# Substitutions in a nanobody against an iron-sulfur cluster assembly accessory protein

The target was an iron-sulfur cluster assembly accessory protein from Thermodesulfobacteriota.

Target sequence: MLEITVSAEVVKKFKSILSEENNEDAVFRIRETKVGGGCKSHMELRVGIDEREDPDEEQEIKVDGLPFVVSNEVIDSYGEKFSVAADENGMPAVKTPGRMPDCTRPSCSLGSA

Starting nanobody, numbered sequentially along the chain: QVQLVESGGGVVQPGRSLRLSCAASGFTFDDYLMGWYRQAPGKQRELVARIWRGGLTTNYADSVKGRFTISRDNSKNTMYLQMNSLKPEDTAVYYCAARDLFLGTPRKDYWGQGTQVTVSS

All structures and outcomes here were predicted by computer, and none was tested experimentally.

## R50F

The first mutant, R50F in the binder's CDR2, came out behind the starting design in the prediction. Arginine had formed a salt bridge with target E21, whereas phenylalanine found no lasting partner. New contacts from binder W52 and L103 to target I49 apparently did not compensate.

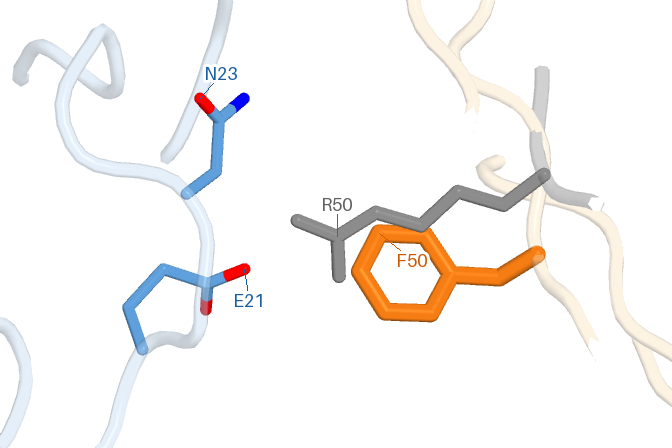
R50F near target E21 and N23, with the old side chain in gray, the new one in orange and target residues in blue. Here and below, any dashes link polar atoms that lie close in one sampled model; the text goes by what most predictions agree on, which may be fewer bonds.

## L101F

L101F, in CDR3, finished far behind the starting design. Leucine had rested against target I49 and shared a backbone hydrogen bond with it. Phenylalanine kept both interactions and also reached target R29, R31, G48 and D50, while binder F102 lost contact with target R31. The ring may have crowded this strand surface despite touching more of it.

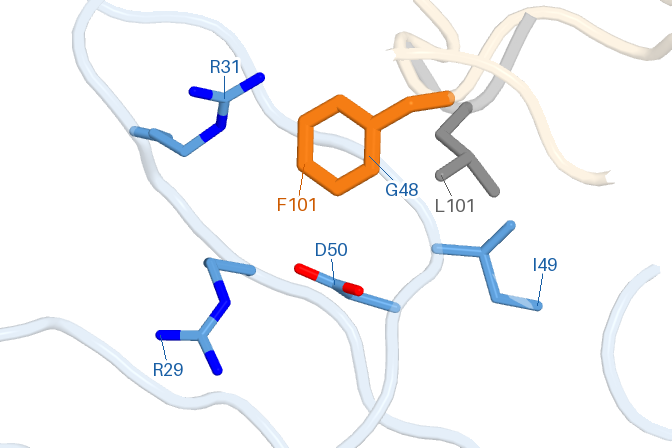
L101F with target R29, R31, G48, I49 and D50.

## L101R

Arginine at the same position, L101R, also fell far behind the starting design. The complex could not be placed with confidence, so no new contacts could be read. A long, charged side chain was plausibly a poor replacement for leucine against the hydrophobic target I49.

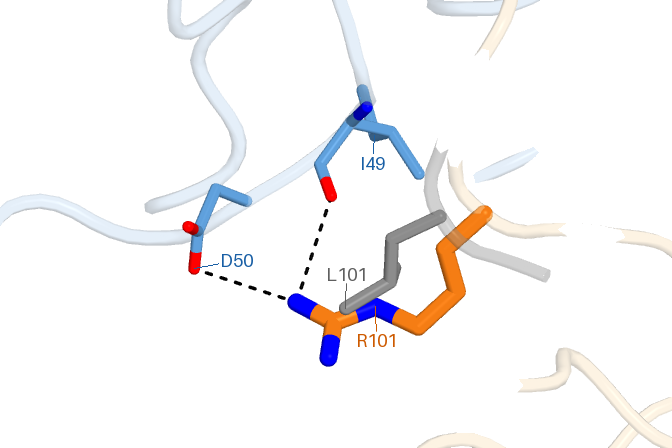
L101R beside target I49 and D50.

## R50N

The CDR2 mutant R50N came out about level with the starting design and was not kept. Asparagine made no stable contact, and target E21 lost its salt bridges to both binder R50 and R99. Contacts shifted along CDR2, with binder W52, R53 and L56 settling against target I49, D50 and E51, respectively. The R50 salt bridge thus seemed dispensable, suggesting that phenylalanine's bulk or hydrophobicity had contributed to the earlier setback.

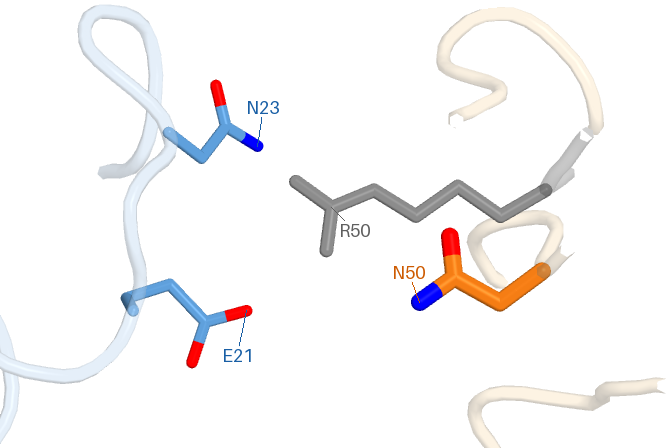
R50N with target E21 and N23.

## T57N

T57N, in CDR2, came out ahead in the prediction and became the best design so far. Threonine had simply leaned against target E51. Asparagine kept that contact and added hydrogen bonds to E51 and the backbone of target R52. Its amide probably suited this polar loop well enough to offset the loss of the salt bridge between binder R99 and target E21.

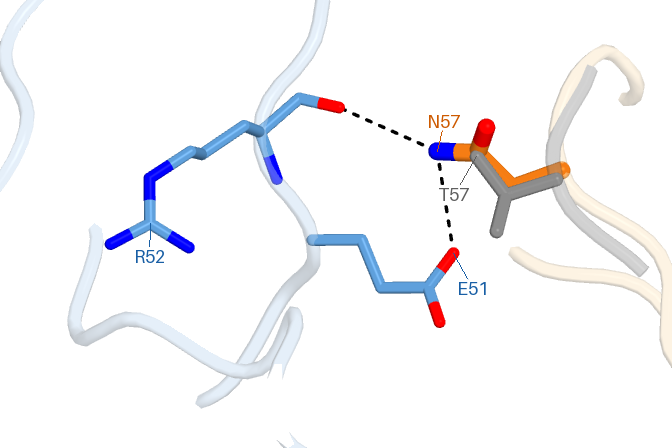
T57N beside target E51 and R52.

## L101I

The CDR3 substitution L101I landed far behind the T57N design. The backbone hydrogen bond with target I49 survived, but the packing against that residue did not. Binder N57 also lost its bond to the backbone of target R52, while binder W52 gained contact with target E21. Isoleucine matches leucine in size but branches closer to the backbone, so shape appeared to matter here.

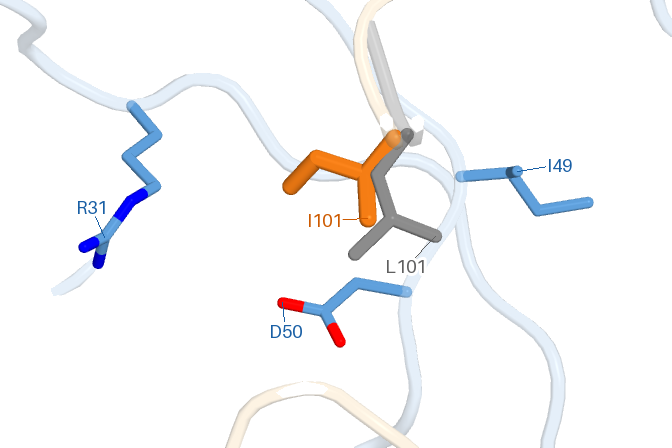
L101I with target R31, I49 and D50.

## K108Y

With K108Y in CDR3, the mutant came out far behind the best design so far. Neither lysine nor tyrosine touched the target consistently, and the only new contact lay between binder W52 and target I49. The contacts did not explain this result.

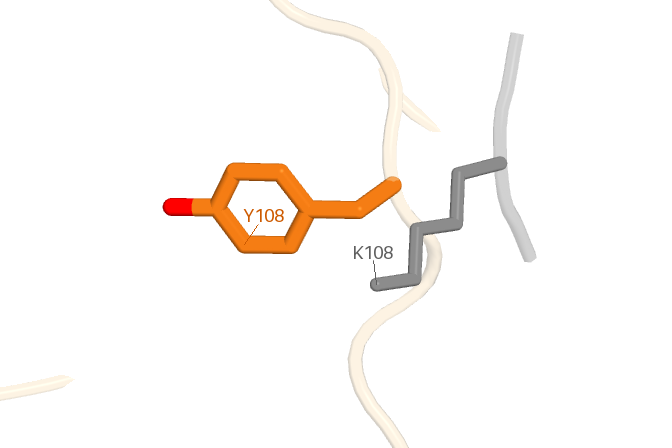
K108Y, with no target residue near enough to be drawn.

## F102W

F102W, also in CDR3, ended behind the T57N design. Tryptophan lay against the same target residues as phenylalanine: R31, T33, R46 and V47. The hydrogen bond from binder D31 in CDR1 to target T33 disappeared, but the contacts otherwise offered little explanation.

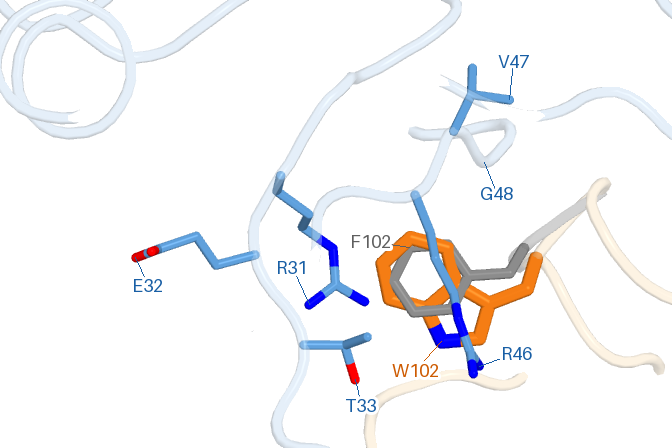
F102W among target R31, E32, T33, R46, V47 and G48.

## R53L

The prediction put R53L, in CDR2, far behind the best design so far. Although close to the positive target R29 and R31, arginine had formed salt bridges with target D50 and E53. Leucine only grazed target D50 and E51. Binder W52 traded its contact with target D50 and hydrogen bond to E51 for contacts with E21, N23 and I49, and binder D31 lost its bond to target T33. The salt bridges had probably anchored CDR2 on this acidic stretch.

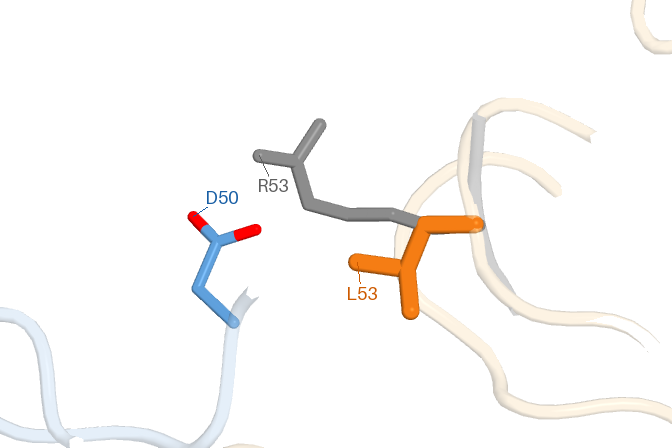
R53L near target D50, with the old binder laid onto the new pose.

## W52Y

W52Y, in CDR2, moved ahead of the T57N design and was carried forward. Tryptophan had contacted target D50 and E51, with a hydrogen bond to the latter. Tyrosine sat against target E21, I49 and E51 and hydrogen-bonded to E21 and N23. Binder R50 gained bonds to the backbone of target E21 and N22, and binder L103 reached target I49, although binder N57 lost its bond to target R52. The hydroxyl likely helped tie CDR2 to the target's helix end and adjoining loop.

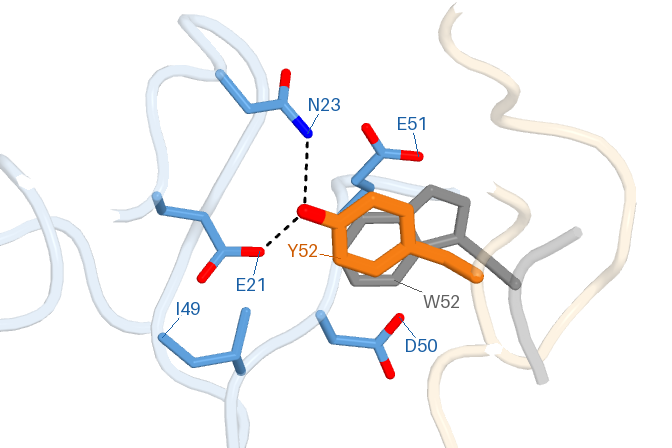
W52Y with target E21, N23, I49, D50 and E51.

## L101R on the W52Y/T57N background

Repeated on the new best design so far, L101R again came out far behind. Where leucine had held target I49, the mutant gave no reliable arrangement of the complex. The changes in CDR2 had apparently not made arginine acceptable at this CDR3 position.

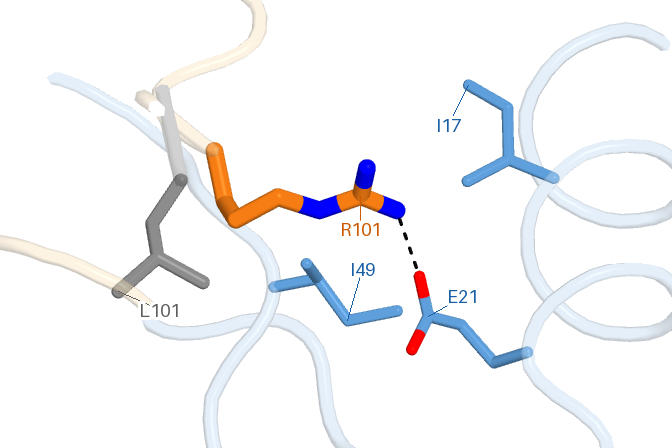
L101R with target I17, E21 and I49.

## G54V

The CDR2 mutant G54V came out ahead of W52Y/T57N and replaced it as the best design so far. Glycine had made no persistent contact, whereas valine nestled against target E51 and hydrogen-bonded to it through the binder backbone. The added side chain may have supplied contact surface while also steadying a flexible loop.

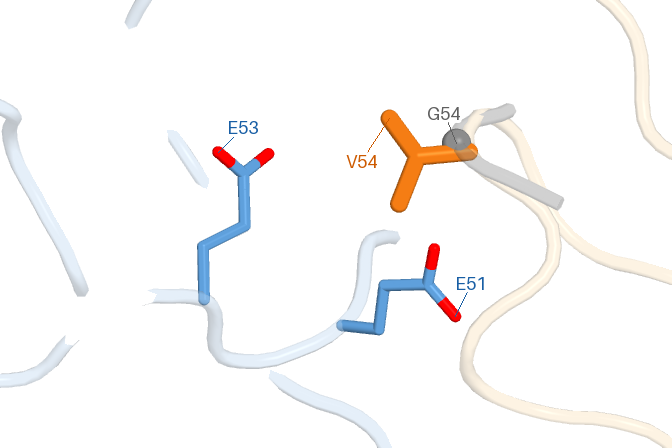
G54V beside target E51 and E53.

## Y52F

Y52F dropped far behind the best design so far. Phenylalanine touched target E21, I49, D50 and E51, but could not make tyrosine's hydrogen bonds to E21 and N23. Binder R50 also lost its bond to the backbone of target N22. Because only the hydroxyl was removed, this mutant supported the inference that its hydrogen bonds underlay tyrosine's advantage in CDR2.

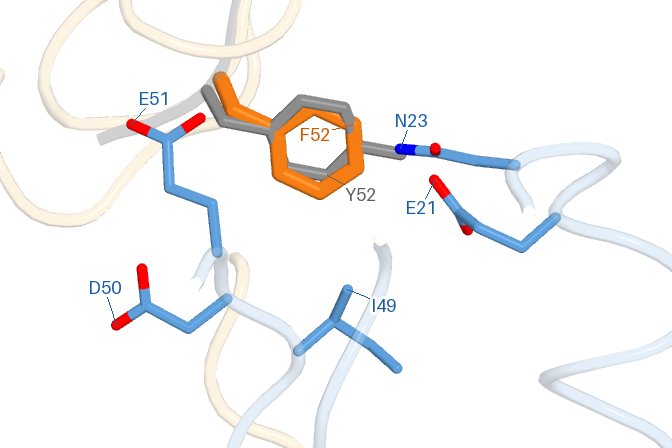
Y52F with target E21, N23, I49, D50 and E51.

## L101Y

L101Y, in CDR3, trailed far behind the best design so far. Tyrosine preserved leucine's interactions with target I49, spread onto R31, G48 and D50, and hydrogen-bonded to D50. CDR2 gained contacts with target D50 and E51, but binder R50 lost its bond to target N22, and binder R107 its salt bridge with target E21. As with L101F, binder F102 parted from target R31, suggesting that a ring here disturbed its neighbors.

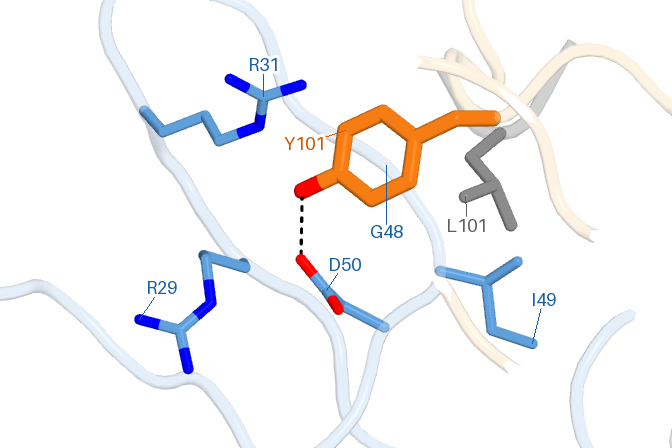
L101Y among target R29, R31, G48, I49 and D50.

## F102N

F102N, in CDR3, roughly tied with the best design so far and was not adopted. Phenylalanine had covered target R31, T33, R46 and V47, while asparagine only brushed these and G48. The bond from binder D31 to target T33 was lost too, so that loss alone was unlikely to explain the F102W result. The contacts did not reveal why giving up so much packing cost so little.

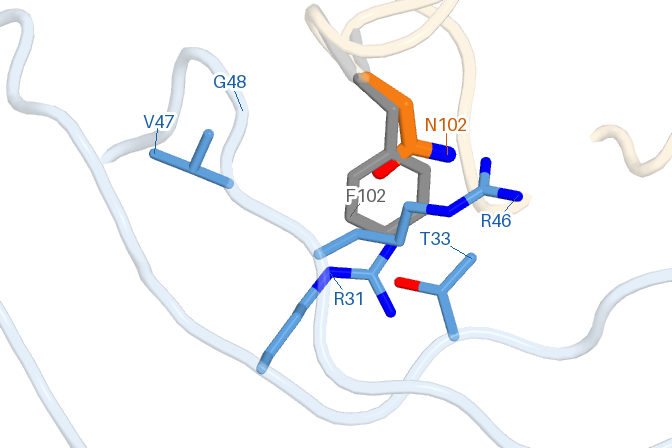
F102N with target R31, T33, R46, V47 and G48.

## N57D

N57D, in CDR2, pulled ahead in the prediction and became the best design so far. Aspartate retained asparagine's packing and backbone hydrogen bond with target E51 and added a hydrogen bond to target N23. Binder R53 also gained packing against target D50 and a backbone hydrogen bond to E51. These gains seemingly outweighed any repulsion from the nearby target D25.

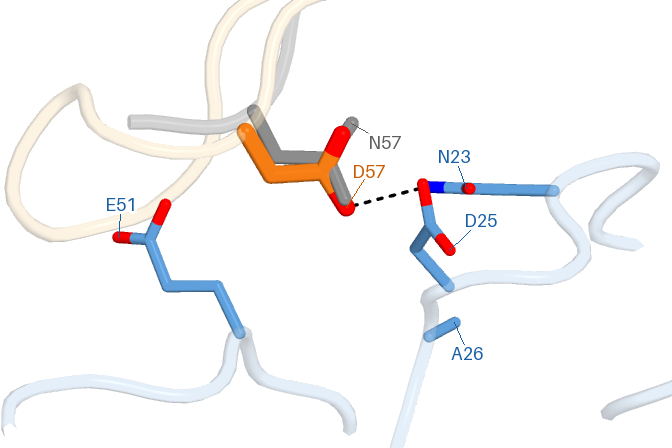
N57D with target N23, D25, A26 and E51.

## F102W on the W52Y/G54V/T57D background

This time F102W came out about even with the best design so far, and phenylalanine was retained. Tryptophan kept the contacts with target R31, T33 and R46 and added V47. The effect of the larger ring seemed to depend on the rest of the binder, but it helped on neither background.

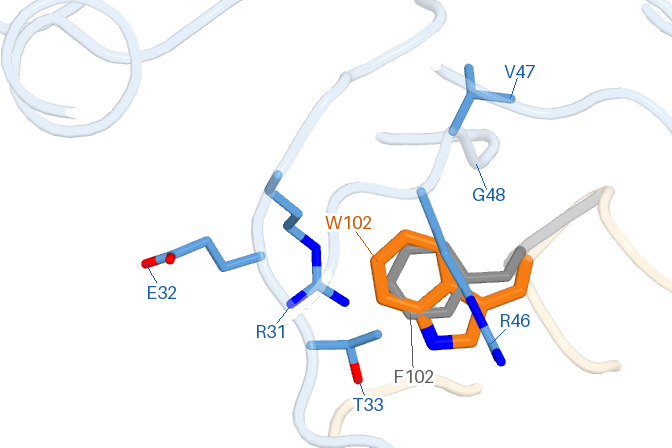
F102W with target R31, E32, T33, R46, V47 and G48.

## W52Y/G54V/T57D and the target's preferences

The best design overall carried W52Y/G54V/T57D, all in CDR2. It came out far ahead of the starting nanobody, with a confidently predicted interface.

Final sequence: QVQLVESGGGVVQPGRSLRLSCAASGFTFDDYLMGWYRQAPGKQRELVARIYRVGLDTNYADSVKGRFTISRDNSKNTMYLQMNSLKPEDTAVYYCAARDLFLGTPRKDYWGQGTQVTVSS

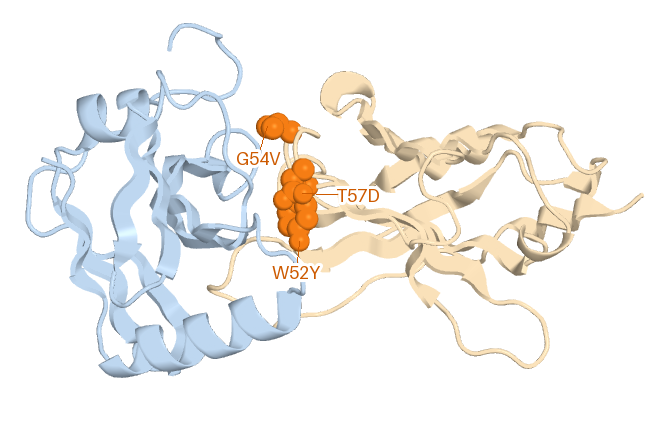
The final complex, with the target in pale blue, the binder in pale orange and the side chains that differ from the start as orange spheres.

The predictions favored a hydrophobic CDR3 segment paired with a target strand, through backbone hydrogen bonds from binder L101 and L103 to target I49 and V47. Position 101 strongly preferred leucine, whereas 102 accepted asparagine in place of phenylalanine. Binder L103 against target F14, I17 and F28, and the salt bridges from binder D31 to target R31 and binder R107 to target E21, also formed part of the interface, but these positions were never varied.

In CDR2, the predictions favored side chains that complemented the target's polar, acidic loops: tyrosine at 52 for target E21 and N23, arginine at 53 for D50 and E53, valine at 54 against E51, and aspartate at 57 for N23. They disfavored aromatic residues, isoleucine or arginine at binder position 101, phenylalanine at 50 or 52, leucine at 53 and, for unclear reasons, tyrosine at 108.